# Nanobody variants against a YlxR domain-containing protein

The target was a YlxR domain-containing protein from Cyanobacteriota.

Target sequence: MNERPILRRCVACRQLLDRRQLWRVVRDHRDGVLLDTGMGRSAYLCPTEDCLEEARRRKRLQKALRCQVPDAVITVLQERFSPGTGVSAEAN

Starting nanobody, numbered sequentially: EVQLVESGGGLVQAGGSLRLSCAASGFTVSIYVMGWYRQAPGKQRVVVASINLLGSTKYPDSVKGRFTISRDNAKNTVYLQMNSLKPEDTAVYYCAKRQEVVPLSFHWGQGTQVTVSS

The predicted pose of the binder on its target:
Amino acid sequence: MNERPILRRCVACRQLLDRRQLWRVVRDHRDGVLLDTGMGRSAYLCPTEDCLEEARRRKRLQKALRCQVPDAVITVLQERFSPGTGVSAEAN
Amino acid sequence: EVQLVESGGGLVQAGGSLRLSCAASGFTVSIYVMGWYRQAPGKQRVVVASINLLGSTKYPDSVKGRFTISRDNAKNTVYLQMNSLKPEDTAVYYCAKRQEVVPLSFHWGQGTQVTVSS
Repeated sequence: MNERPILRRCVACRQLLDRRQLWRVVRDHRDGVLLDTGMGRSAYLCPTEDCLEEARRRKRLQKALRCQVPDAVITVLQERFSPGTGVSAEAN
Repeated sequence: EVQLVESGGGLVQAGGSLRLSCAASGFTVSIYVMGWYRQAPGKQRVVVASINLLGSTKYPDSVKGRFTISRDNAKNTVYLQMNSLKPEDTAVYYCAKRQEVVPLSFHWGQGTQVTVSS
């Protein structure tokens, strides 16, 4: 018997979806607003350009998290739709 | 927890082909930017393929036309098909999930060795 999906509502389109199919934005107690990690109040967003733009225009993430959301967070989400450039990355 | 496991590397003659696999767990590959990187001894780790969530791909000129990134969403797996291999392609190949920035960070697998002999 497989686990039933845990459902969350997208802050933009309001659809109830499996949380594994949503991006998670977190107001972390220690580290501010984080993507996909952290502990604290969370907002979920469909990984679509339409939902991201609605969230940006209507401040849906800010309202759901009850805090300011740095522009850098929005920029990172937008870049997920862009093809990567061929640049070096540091090894860890 | 996020885990990435690369496989499919090995020893191959120049002109040959290999297909690398990256099995992912702890996240859904299809909603993130995924990539293949390689590192030759003494050199920086460099990107050789990327795929975004729309399926758009990008390659550096050194491998364009020879390497193809793809994914199988049902298996939560990313692939790198490498054709017309050259000795210069010898490196450890890593699968990576591009993660949120500042600074830019990646979740990396352990890597798989590809050795191309003359």

All structures, and every judgment of whether a change helped binding, were computed rather than measured.

1. Under Y32I, the interface was predicted to become stronger. In the nanobody's CDR1, Tyr32 had touched target Trp23, Asp36 and Arg80 and hydrogen-bonded to Asp36, whereas isoleucine kept only the Arg80 contact. The benefit may have come from a shift in pose, which brought binder Lys97 against target Asp36 and let binder Arg98 touch target Val76 and form a salt bridge with Glu79. The change was kept.

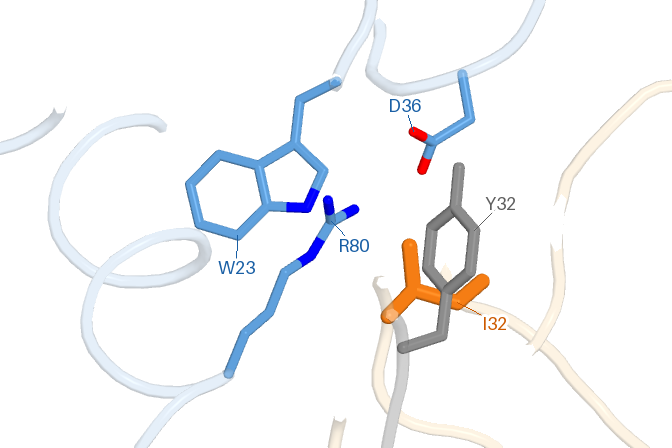
Y32I, with the old side chain in gray, the new one in orange, and target Trp23, Asp36 and Arg80 in blue. The close-ups each come from a single predicted structure, whose polar contacts are dashed; some don't hold up in repeat predictions, and the text doesn't count them.

2. F27R was expected to weaken the complex greatly. Phe27 in CDR1 had only grazed target Asp36, yet the arginine variant could not be placed reliably. So slight a contact does not explain the loss.

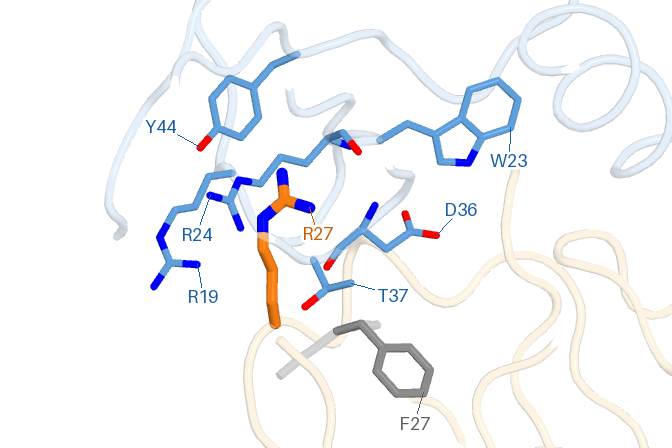
F27R laid onto the earlier pose, near target Arg19, Arg24 and Asp36.

3. Against the best design so far, G35M left predicted affinity about the same. Neither residue at this CDR1 position touched the target steadily. Elsewhere, binder Tyr37 and Asn52 gained contacts with target Ala89 and Arg80, while binder Val102 lost target Pro70. The change was set aside.

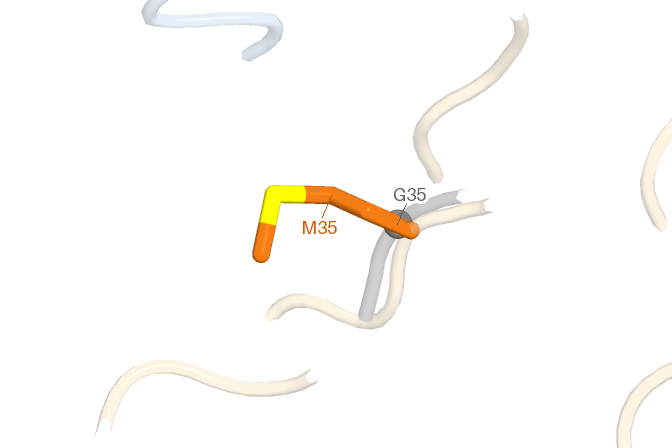
G35M, with no target residue close enough to draw.

4. G35M/L104E was expected to improve binding. Met35 only brushed target Thr85, and CDR3 position 104 made no steady contact before or after. Binder Lys97, Arg98 and Gln99 lost interactions with target Asp36, Val76 and Leu35, respectively, so the contacts leave the gain unexplained. Since G35M alone had been neutral, Glu104 probably mattered, by itself or together with Met35. Both changes were carried forward.

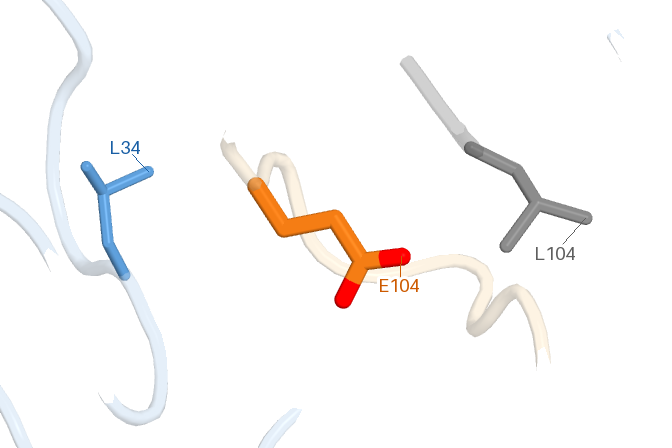
L104E near target Leu34, with the old binder laid onto the new pose.

5. The R98L variant was modelled as a far worse binder than the best design so far. Arg98 in CDR3 had hydrogen-bonded to the backbone of target Glu79, and with leucine no dependable pose emerged. This spot on a target helix may need a long side chain that can donate a hydrogen bond.

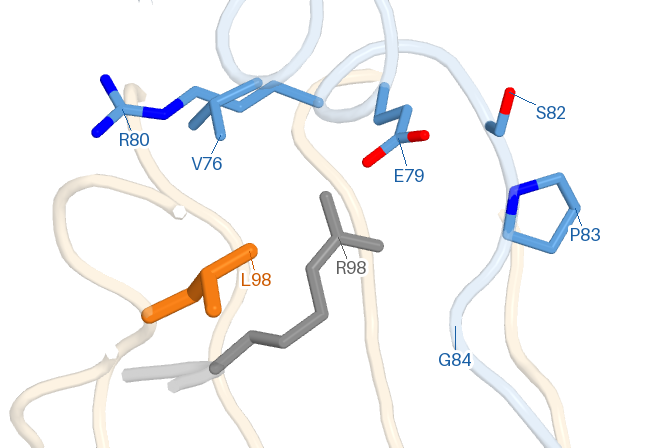
R98L laid onto the earlier pose, near target Val76, Glu79 and Arg80.

6. Under I31T, the predicted interface became much weaker. Ile31 in CDR1 had nestled among target Gln21, Leu22, Trp23 and Pro47. Threonine preserved the backbone hydrogen bond to Trp23 but packed against Pro47 alone, suggesting that this site depends on a larger, nonpolar side chain.

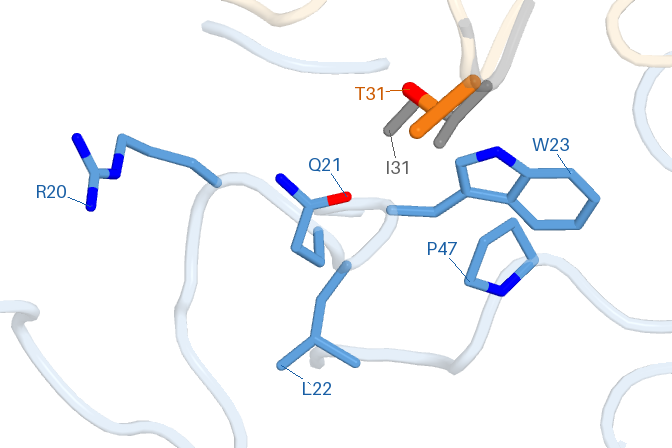
I31T beside target Gln21, Leu22, Trp23 and Pro47.

7. R98H was expected to weaken the complex severely. Replacing the arginine that bonded to target Glu79 again left the nanobody without a convincing placement. Histidine can donate hydrogen bonds, but like leucine it probably lacked the reach or the steady positive charge.

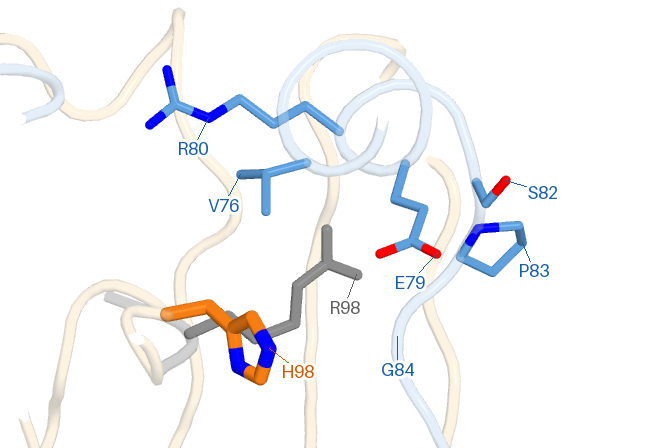
R98H laid onto the earlier pose, near target Val76, Glu79 and Arg80.

8. Relative to the best design so far, L53F sharply lowered predicted affinity. Leu53 in CDR2 had sat against target Trp23, Pro47, Arg80 and Phe81, and the variant's pose was uncertain. Phenylalanine is also hydrophobic, so the likely problem was fitting a rigid ring into a space that suited leucine.

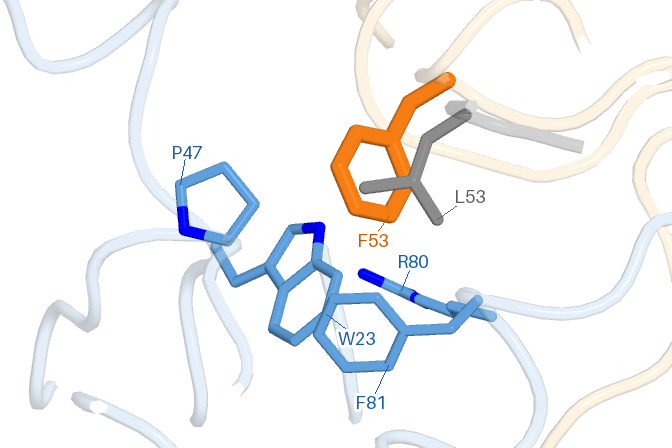
L53F among target Trp23, Pro47, Arg80 and Phe81.

9. V102F was expected to weaken binding substantially. Val102 in CDR3 had rested on a hydrophobic patch of target Leu35, Ala72, Val73 and Val76. Phenylalanine, apparently too bulky there, merely skimmed target Asp31 and Leu34 in a shifted pose. New contacts from binder Arg45, Val47 and Arg98 did not compensate.

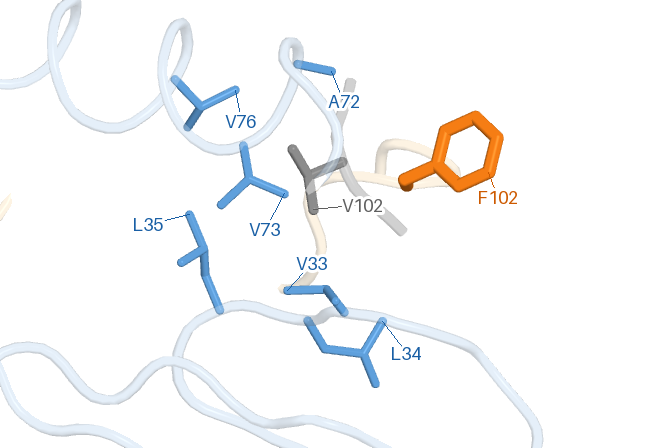
V102F with target Leu34, Leu35, Ala72, Val73 and Val76.

10. The Q99D variant was predicted to bind far worse than the best design so far. Gln99 in CDR3 had made only glancing contact with target Asn92, yet aspartate yielded no reliable pose. The contacts offer no clear reason.

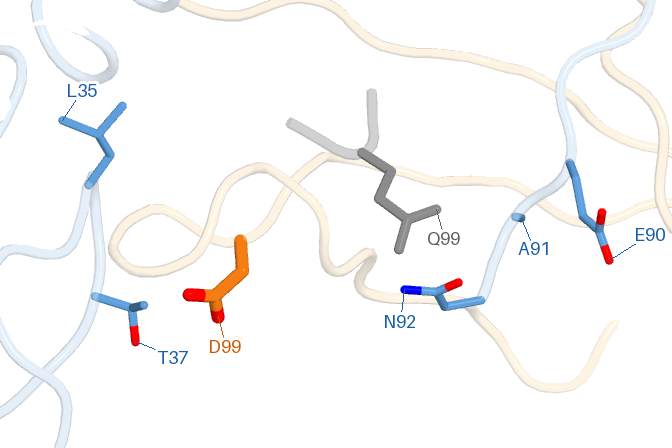
Q99D laid onto the earlier pose, near target Leu35, Glu90 and Asn92.

11. Under S105Y, the modelled interface became much weaker. Ser105 in CDR3 had lightly touched target Thr37, and the tyrosine variant could not be positioned with confidence. There may have been too little room for a ring, though that faint contact cannot settle the matter.

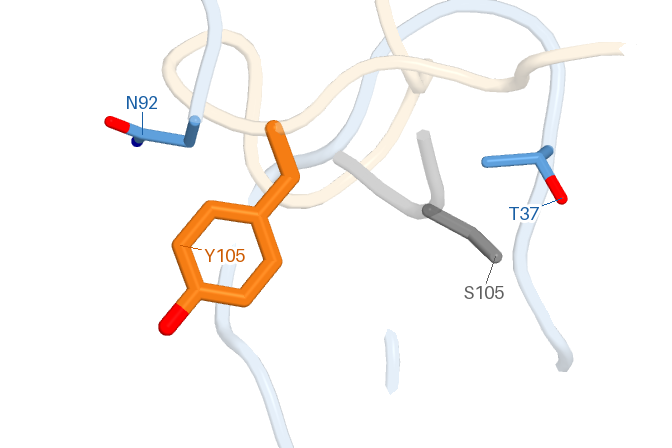
S105Y laid onto the earlier pose, near target Thr37 and Asn92.

12. K58R was expected to weaken the complex greatly. Lys58 in CDR2 had lain against target Gly84, while arginine met Pro83 instead. The pose shifted, and binder Asn52 lost a hydrogen bond to the backbone of target Ser82. With the charge unchanged, side-chain shape probably mattered along this target loop.

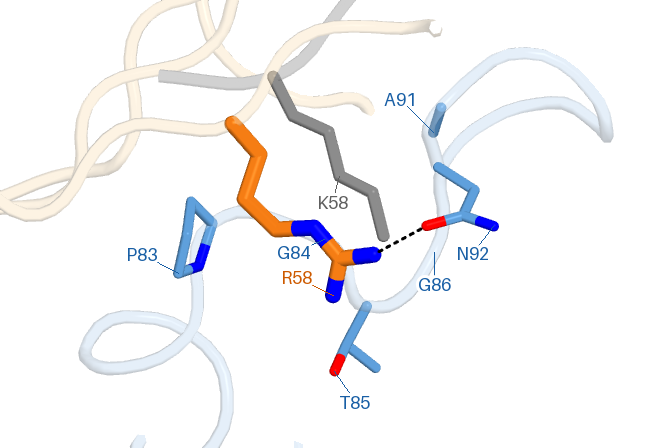
K58R beside target Pro83, Gly84, Thr85 and Gly86.

13. With the best design so far as the baseline, I32Y raised predicted affinity. Ile32 had touched only target Arg80. The restored tyrosine added packing against target Trp23 and Asp36 and a hydrogen bond to Asp36, while binder Glu104 gained a salt bridge with target Arg80. This reversal of the first trial was kept. The better residue at position 32 seemingly depended on the rest of the binder, which now carried Met35 and Glu104.

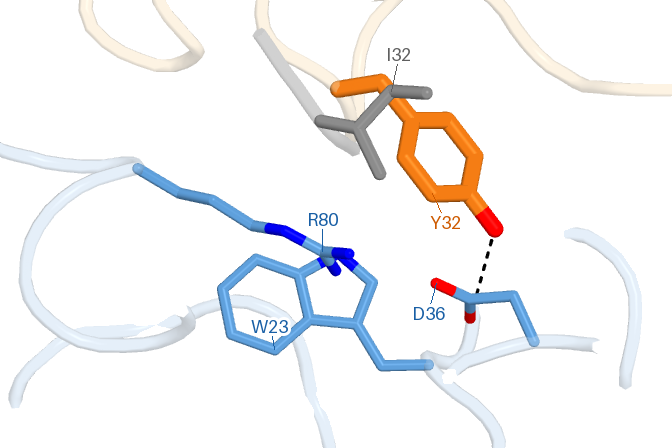
I32Y beside target Trp23, Asp36 and Arg80.

14. L54V was expected to reduce binding sharply. Leu54 in CDR2 had leaned on target Phe81, which the shorter valine scarcely reached. Binder Leu53 also lost target Pro47, and binder Pro103 lost its backbone hydrogen bond with target Leu35. Leucine's extra length may therefore have helped seat the wider interface.

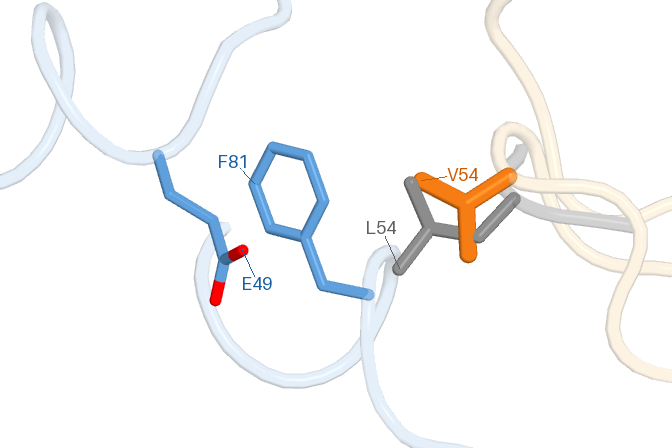
L54V near target Glu49 and Phe81.

15. The N52M/E100L variant was computed to be a far worse binder than the best design so far. Asn52 in CDR2 had hydrogen-bonded to the backbone of target Phe81, and Glu100 in CDR3 had touched target Val76 and formed a salt bridge with Arg80. The nonpolar replacements gave no trustworthy pose. Lost polar interactions are a plausible cause, but neither change can be blamed individually.

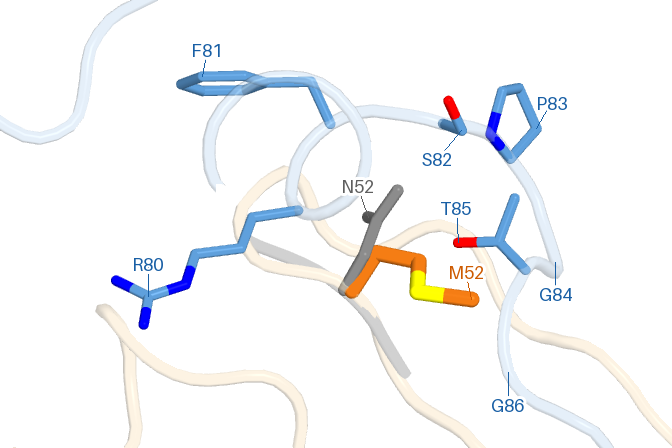
N52M laid onto the earlier pose, near target Arg80, Phe81 and Ser82.

16. Under E100G, the interface was predicted to become much weaker. Glycine offered no side chain to meet target Val76 or pair with Arg80, and the pose was unresolved. Changing Glu100 was thus damaging by itself, probably through those lost interactions, although glycine may also have loosened CDR3.

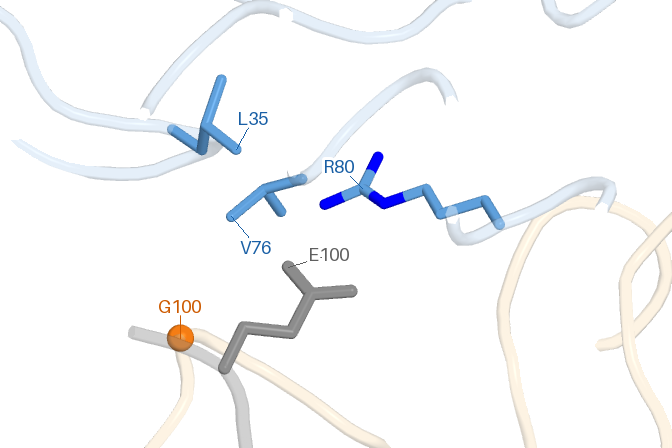
E100G laid onto the earlier pose, near target Leu35, Val76 and Arg80.

17. I31N/M35G was expected to weaken the complex severely. Ile31 had packed against target Gln21, Leu22, Trp23 and Pro47, whereas Met35 had no lasting target contact. The variant found no convincing pose. A polar residue at position 31 is a reasonable suspect given I31T, but this trial did not separate the two changes.

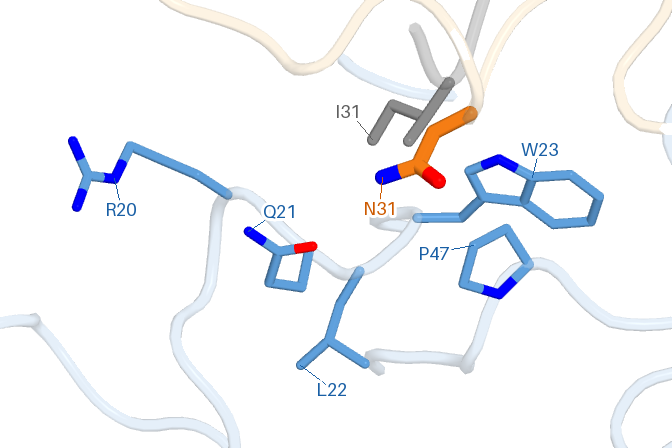
I31N beside target Gln21, Leu22, Trp23 and Pro47.

The best design overall came from trial 13. It differed from the start only by G35M/L104E and was predicted to bind far better, with a confidently modelled interface.

Final sequence: EVQLVESGGGLVQAGGSLRLSCAASGFTVSIYVMMWYRQAPGKQRVVVASINLLGSTKYPDSVKGRFTISRDNAKNTVYLQMNSLKPEDTAVYYCAKRQEVVPESFHWGQGTQVTVSS

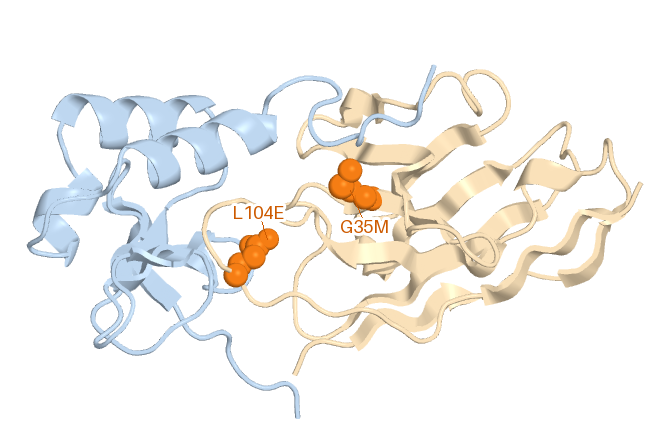
The final complex, with the target in pale blue, the binder in pale orange, and the side chains changed by G35M/L104E as orange spheres.

The predictions favor a binder with closely fitted hydrophobic side chains: Ile31 and Leu53 around target Trp23 and Pro47, Leu54 on target Phe81, and a compact Val102 against target Leu35, Ala72, Val73 and Val76. They also favor surrounding target Arg80 with acidic side chains at binder positions 100 and 104. In that setting tyrosine is preferred at binder position 32, where it touches the same arginine and hydrogen-bonds to target Asp36.

Hydrogen bonds to the target's backbone complete the modelled interface, linking binder Thr28, Ile31, Asn52, Arg98 and Pro103 to target Arg20, Trp23, Phe81, Glu79 and Leu35, respectively. On the binder, the predictions argue against aromatic rings at 53, 102 and 105, a polar residue at 31, and shorter side chains at 54, 98 and 100. They also disfavor arginine at 27 or 58 and aspartate at 99, so neither a light contact nor a conservative swap makes a change safe.